Target, a cyclic nucleotide-binding domain-containing protein from Myxococcota: MENLERVVKAHPFAADLPQEHLSVLACCARNVRRPTGEFLFKEGNEAGRFYLIRKGRVALEVHVPGRGAIQVESVGAGGVLGFSWLFPEHRWTLDARAMESVVALEFDATCLLPKMDQDPALGYALIKPLTRELYKRLSRVRLSRLDVYGDGKAGAP

Starting design, a 63-residue minibinder: MSPEQRRLRRIVKKPGRLAVIELAVFVLEHPLLVDFSALDEVDESDFDDEERRFLRFIREVAR

In silico complex, binder last:
């Protein structure tokens, strides 16, 4: 059983967290590996975890009837995967598939959420890096939507 | 009304700063959804400048 605090601190998501919060976050973490082609999570399954990607790249895929799996984004090293654990419904809406061998820190929401409830300072400290990551991801979605709509929609109606 | 639209309208009615974060996550987690007109119903009267700016950005992404 490794001390994961050093590994968690090395990830950009947690780089600026105070030591007291870093220690709590690490208590809910484990290091995981996924070979190429394996899923980190699948649509419809319980969204009780999130991931800090350490190595490799993960494709986020949506299943379109008649078209199969369509990649809508990818998340590489230094990225954060999974935000649905914050929602009341707690089910994944996308598949997450390893595009190459992936090493990640997996966090258990059933471990972390009670700690955030008991220590509001922890919850507040996590809002800042979560917001930063959300902004980055939304920026990429905007660029992707412009590409699709500029190309596909211009050819259609 | 679809389940996704019902969830979106529920989030839009929540007060406070966490509602903006929930809207951001919702947009990211529903890449096939095209109707985000409910975002226009967000009550911004208690938002600070950062929240208004983030919401404006979310609306732009969702267009």

The site is largely hydrophobic. The binder's helix 2 lies against target Phe83, Phe87, Ile127 and Leu134, and the loop after it reaches target strand residues Val62, Val72 and Leu94. Binder helix 4 follows the target's helical surface from Thr131 to Arg145. All structures and outcomes here are computed, and none has been tested in the laboratory.

Each mutant is compared with the reference, the best design so far, beginning with the starting design. Edits always refer to the binder, and residues numbered above 63 always belong to the target.

## Mutant 1

Q: Is predicted binding better after p.Val25Glu/p.Phe26Tyr, or not?

A: Not. It's far worse, with no reliable placement of the binder. Val25 in helix 2 sits against target Phe83, Phe87 and Leu134, where burying a charge is probably costly. Phe26 has no stable contact to lose.

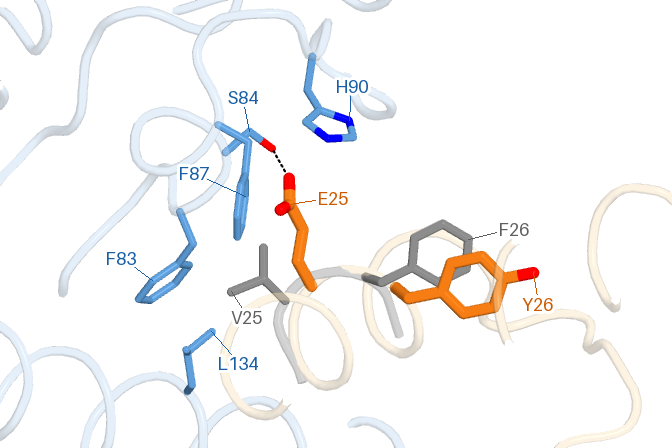
p.Val25Glu/p.Phe26Tyr near target Phe83, Phe87 and Leu134, with old side chains gray, new ones orange and target residues blue. Dashes in these pictures mark polar contacts in a single prediction; the description keeps to bonds found in a majority of the models.

## Mutant 2

Q: Quick check on p.Ile58Met/p.Arg63Lys: predicted gain, loss, or wash?

A: A large loss, and the binding mode becomes uncertain. Ile58 in helix 4 only grazes target Leu138, as the binder's terminal Arg63 does Arg145. Such light contacts don't explain the drop.

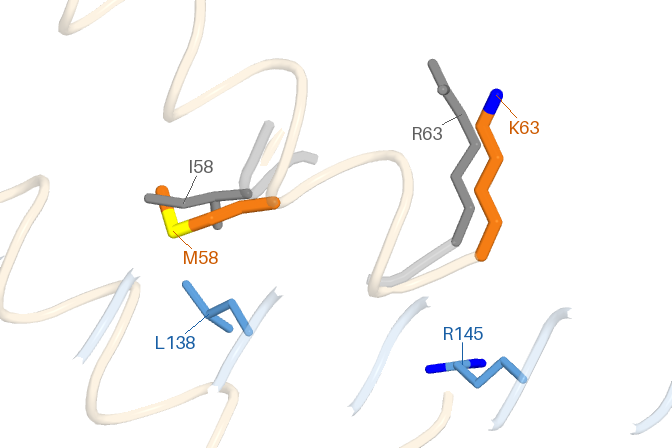
p.Ile58Met/p.Arg63Lys near target Leu138 and Arg145.

## Mutant 3

Q: Predicted gain, loss or no change from p.Ala24Phe/p.Phe36Asp?

A: A large loss, with no dependable docked structure. Ala24 in helix 2 rests on target Leu134, perhaps leaving no room for a ring. Loop residue Phe36 just brushes Arg145, but may support the binder's own fold.

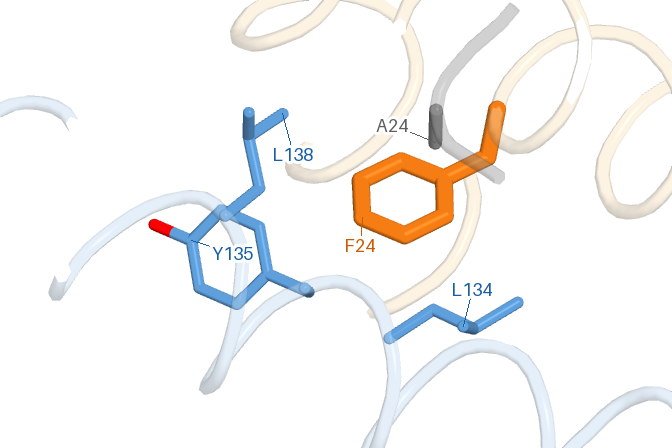
p.Ala24Phe near target Leu134, Tyr135 and Leu138.

## Mutant 4

Q: Is modelled binding better after p.Val25Tyr/p.Glu29Asp, or not?

A: Not. It's worse. Tyr25 keeps target Phe83 and Leu134 but trades Phe87 for Leu130. Asp29, also in helix 2, keeps the backbone hydrogen bond to Thr93 and adds a bond to Ser84. Some neighbours gain contacts, but binder Val27 loses Leu138 and Leu28 loses Phe83, suggesting that the bulky ring shifts the helix.

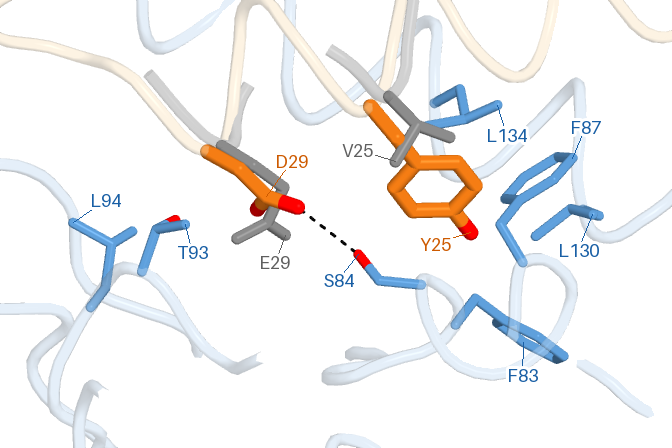
p.Val25Tyr/p.Glu29Asp near target Phe83, Ser84, Phe87, Thr93 and Leu134.

## Mutant 5

Q: Quick check on p.Arg10His/p.Phe54Tyr: expected gain, loss, or wash?

A: Loss. Helix 1 gives up Arg10's salt bridge to target Glu89. In helix 4, Phe54 contacts Thr131, Tyr135 and Leu138, whereas Tyr54 keeps only Thr131. Either edit could be responsible.

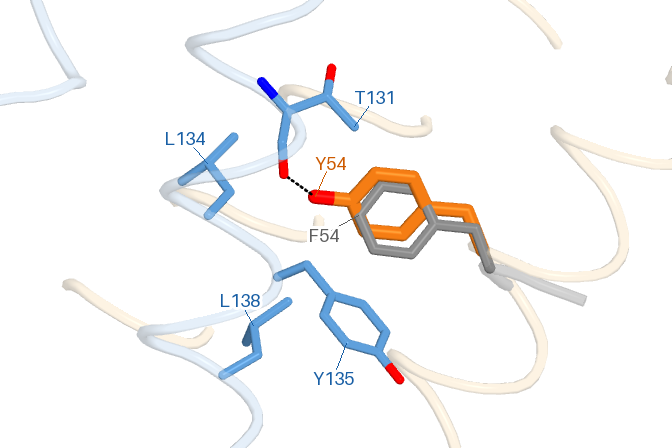
p.Phe54Tyr near target Thr131, Tyr135 and Leu138.

## Mutant 6

Q: Computed gain, loss or no change from p.Leu32Ile/p.Phe57Trp?

A: A large loss, leaving the binder's position unresolved. Loop residue Leu32 leans on target Val62, while Phe57 in helix 4 nestles among Tyr135, Leu138, Ser139 and Arg142. Both edits stay hydrophobic, so the altered branching or larger ring may fit poorly.

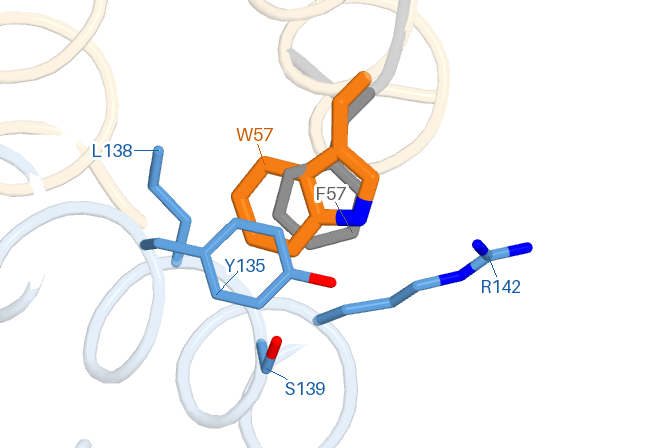
p.Phe57Trp near target Tyr135, Leu138, Ser139 and Arg142.

## Mutant 7

Q: Is predicted binding better after p.Glu29Ile/p.Phe54Met, or not?

A: Not. It's much worse. Ile29 retains the backbone bond to target Thr93. Met54 keeps Tyr135, adding a backbone bond to it, but exchanges Thr131 and Leu138 for Leu134. A flexible chain may be a poor substitute for the flat ring.

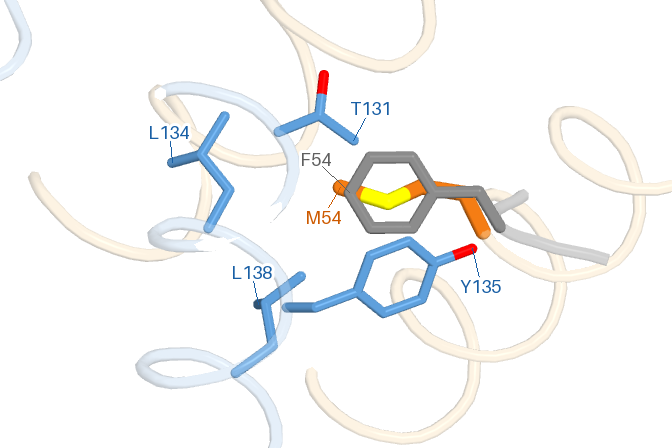
p.Phe54Met near target Thr131, Leu134, Tyr135 and Leu138.

## Mutant 8

Q: Quick check on p.Ile21Tyr/p.Val61Ile: predicted gain, loss, or wash?

A: Loss. Tyr21 in helix 2 keeps target Ile127 and adds Thr131. In helix 4, Ile61 holds Leu138 and Arg142 but loses Val141 and the backbone bond to Arg145, hinting at a tight fit.

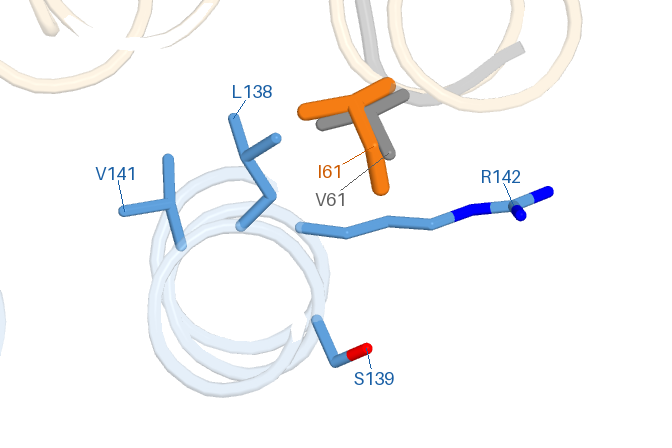
p.Val61Ile near target Leu138, Val141 and Arg142.

## Mutant 9

Q: Predicted gain, loss or no change from p.Leu18Met/p.Glu51Asn?

A: Gain. Leu18 in helix 2 only skims target Ile127, while the longer Met18 settles against both Ile127 and Phe87. Binder Glu22 also gains packing and a hydrogen bond with His90. Position 51 in helix 4 has no lasting contact either way, so methionine's reach is the likelier, though unproven, cause. Both edits carry forward in the new reference.

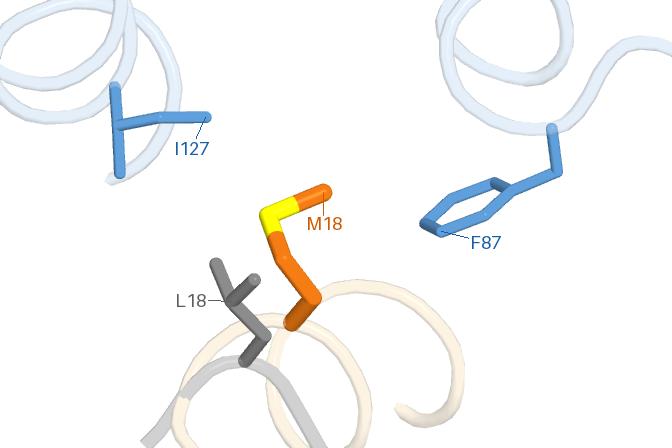
p.Leu18Met near target Phe87 and Ile127.

## Mutant 10

Q: Is modelled binding better after p.Glu22Lys/p.Val61Ala, or not?

A: Not. It's worse. Lys22 in helix 2 keeps target Phe87 but loses His90, and the smaller Ala61 keeps Leu138 but loses Arg142. Binder Met18 also leaves Phe87. New contacts elsewhere apparently don't compensate.

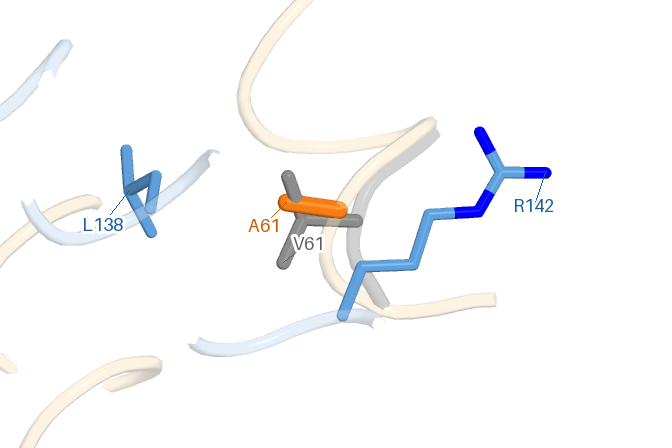
p.Val61Ala near target Leu138 and Arg142.

## Mutant 11

Q: Quick check on p.Glu22Asp/p.Phe57Met: expected gain, loss, or wash?

A: A large loss. The shorter Asp22 touches target Phe87 but no longer reaches His90. Met57 keeps Tyr135, Leu138 and Ser139, though it may cover them less fully than a ring.

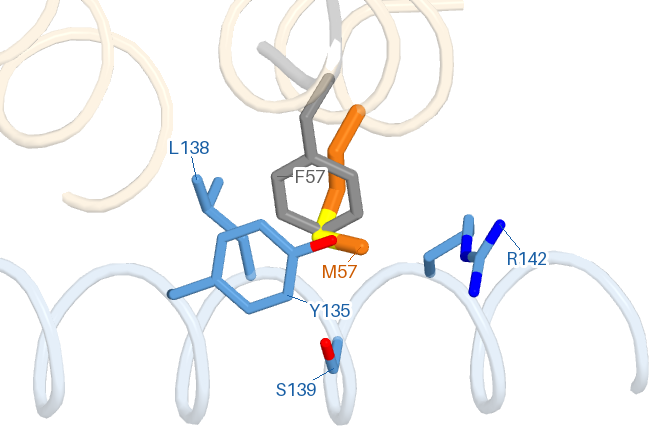
p.Phe57Met near target Tyr135, Leu138 and Ser139.

## Mutant 12

Q: Computed gain, loss or no change from p.Met18Glu/p.Phe57Asp?

A: A large loss. Glu18 loses target Ile127 and hardly meets Phe87, while Asp57 keeps only Tyr135. Both put charges against hydrophobic surface, probably paying to shed water for little return.

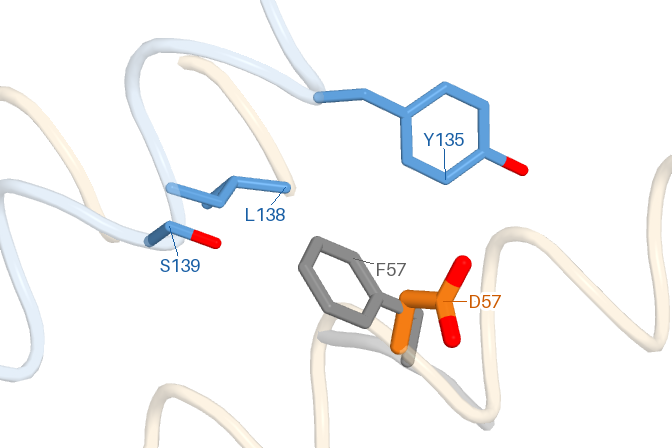
p.Phe57Asp near target Tyr135, Leu138 and Ser139.

## Mutant 13

Q: Is predicted binding better after p.Leu32Lys/p.Ile58Leu, or not?

A: Not. It's far worse. In this reference, Leu32 covers target Val62 and Val64. Lys32 abandons both for a hydrogen bond to the backbone of target His63, likely a poor exchange, even though Leu58 now sits more firmly on Leu138.

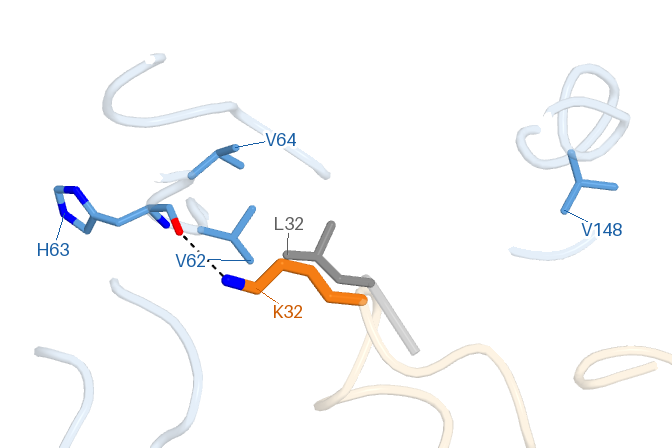
p.Leu32Lys near target Val62, His63 and Val64.

## Mutant 14

Q: Quick check on p.Met18Trp/p.Ile58Trp: predicted gain, loss, or wash?

A: A large loss, with no trustworthy arrangement of the complex. Met18 bridges target Phe87 and Ile127, and Ile58 lies at the edge of Leu138. Either tryptophan could crowd the interface or the binder's core.

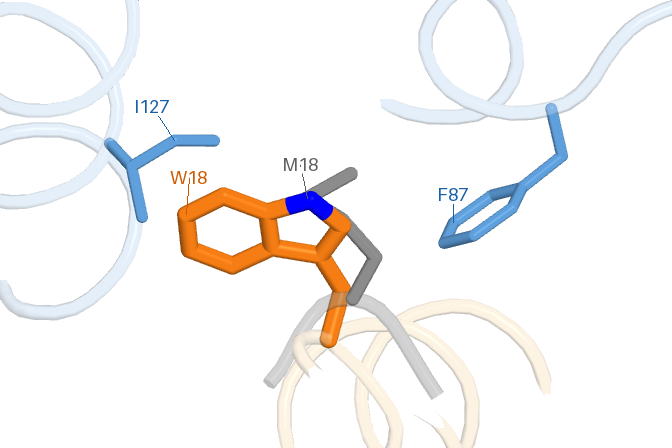
p.Met18Trp near target Phe87 and Ile127.

## Mutant 15

Q: Predicted gain, loss or no change from p.Glu22Leu/p.Leu32Ile?

A: A large loss. Leu22 keeps target Phe87 and finds Leu86, but gives up His90. Ile32 keeps Val62 and swaps Val64 for Val148. Binder Met18 loses both its partners, so the disturbance seems to spread.

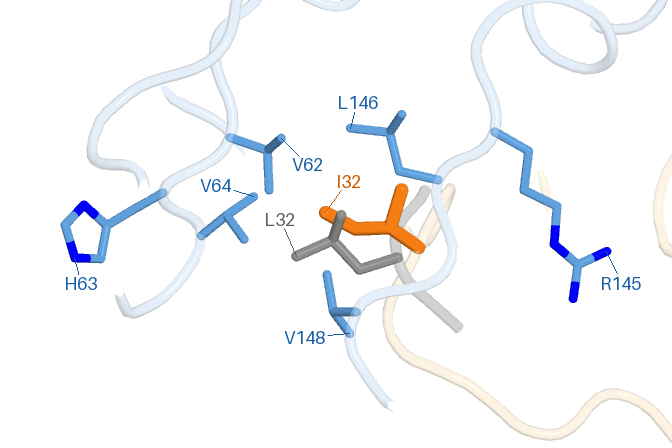
p.Leu32Ile near target Val62, Val64 and Val148.

## Mutant 16

Q: Is modelled binding better after p.Ala24Leu/p.Leu32Ile, or not?

A: Not. It's much worse, and the docking is uncertain. Ala24 lightly touches target Leu134 and Leu138, where leucine may be too big. Ile32, replacing the leucine on Val62 and Val64, again accompanies a steep drop, but is not tested alone.

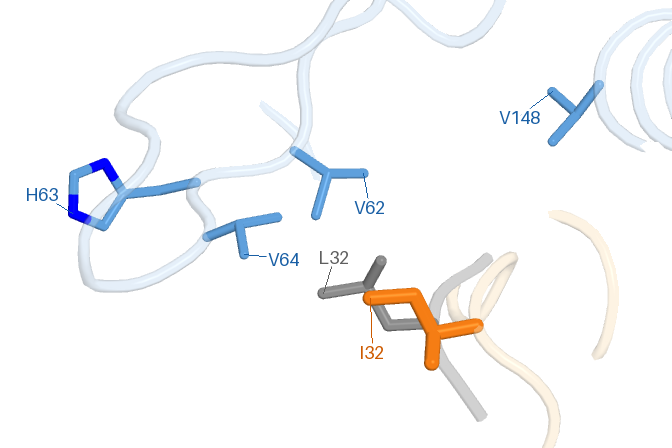
p.Leu32Ile beside target Val62, His63 and Val64.

## Mutant 17

Q: Quick check on p.Met18Leu/p.Phe57His: expected gain, loss, or wash?

A: Loss. Restoring Leu18 removes the contacts with target Phe87 and Ile127. His57 keeps the ring's packing partners and adds hydrogen bonds to Ser139 and the Tyr135 backbone. This supports a role for Met18, although histidine could carry its own cost.

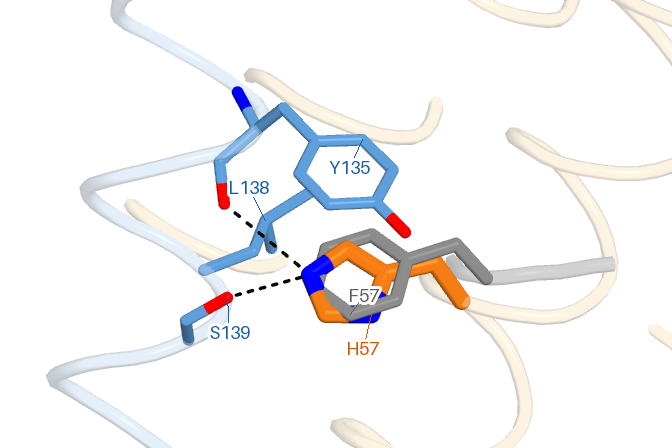
p.Phe57His near target Tyr135, Leu138 and Ser139.

## Mutant 18

Q: Computed gain, loss or no change from p.Val34Ser/p.Phe47Leu?

A: Gain. Both positions lie in loops and make no persistent target contact before or after, so contacts don't explain it. An effect on the binder's own shape is possible. Both edits join the reference.

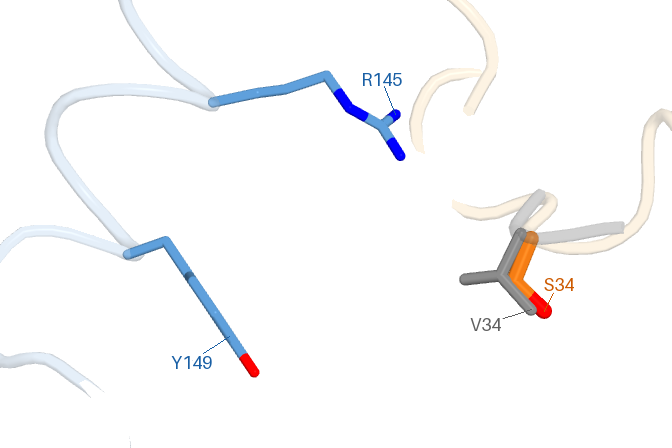
p.Val34Ser near target Arg145 and Tyr149.

## Mutant 19

Q: Is predicted binding better after p.Glu29Val/p.Phe54Tyr, or not?

A: Not. It's far worse. Val29 keeps the backbone bond to target Thr93 but cannot make the bond to Ser84 that Glu29 has in this reference. Tyr54 again loses Leu138, perhaps because its hydroxyl displaces the ring. Binder Arg63 also loses its backbone bond to Arg145.

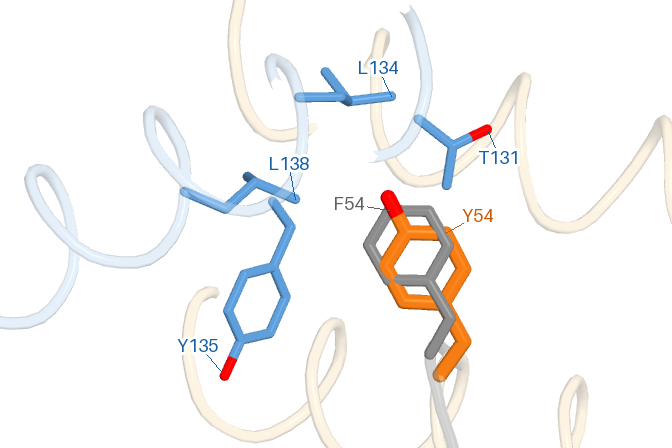
p.Phe54Tyr beside target Thr131, Tyr135 and Leu138.

## The final design

The best overall is mutant 18, carrying p.Leu18Met/p.Val34Ser/p.Phe47Leu/p.Glu51Asn. It is predicted to bind far better than the starting design, with a confidently modelled interface.

Final sequence: MSPEQRRLRRIVKKPGRMAVIELAVFVLEHPLLSDFSALDEVDESDLDDENRRFLRFIREVAR

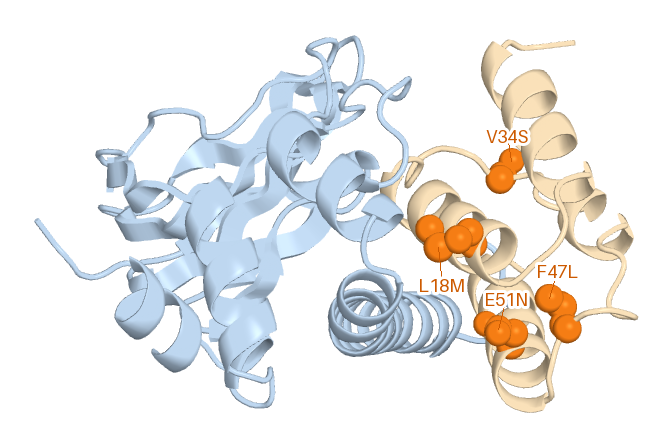
The final complex, with the target pale blue, the binder pale orange and side chains that differ from the start as orange spheres.

## What this target wants

The predictions favor closely fitted hydrophobic side chains, though paired edits leave each position's share uncertain. On binder helix 2, that means Met18 across target Phe87 and Ile127, Ile21 on Ile127, a small Ala24, and Val25 among Phe83, Phe87 and Leu134. Binder Val27 and Leu28 cover Leu138, while Pro31 and Leu32 meet the target's strands. On helix 4, phenylalanines at 54 and 57 and valine at 61 surround target Leu138.

Among polar contacts, the favored design has binder Glu29 bonded to Ser84 and Thr93, Glu60 paired with Arg142, and backbone bonds to Arg145. Glutamate is also preferred at binder position 22, beside Phe87, although Arg7 is the binder residue bonded to His90 in the final model.

The predictions argue against charges at binder positions 18, 25, 32 and 57, extra bulk at 24 and 25, tryptophan at 18, 57 or 58, and even conservative swaps at 32, 54 and 61. They give little reason to trade hydrophobic packing for an extra hydrogen bond.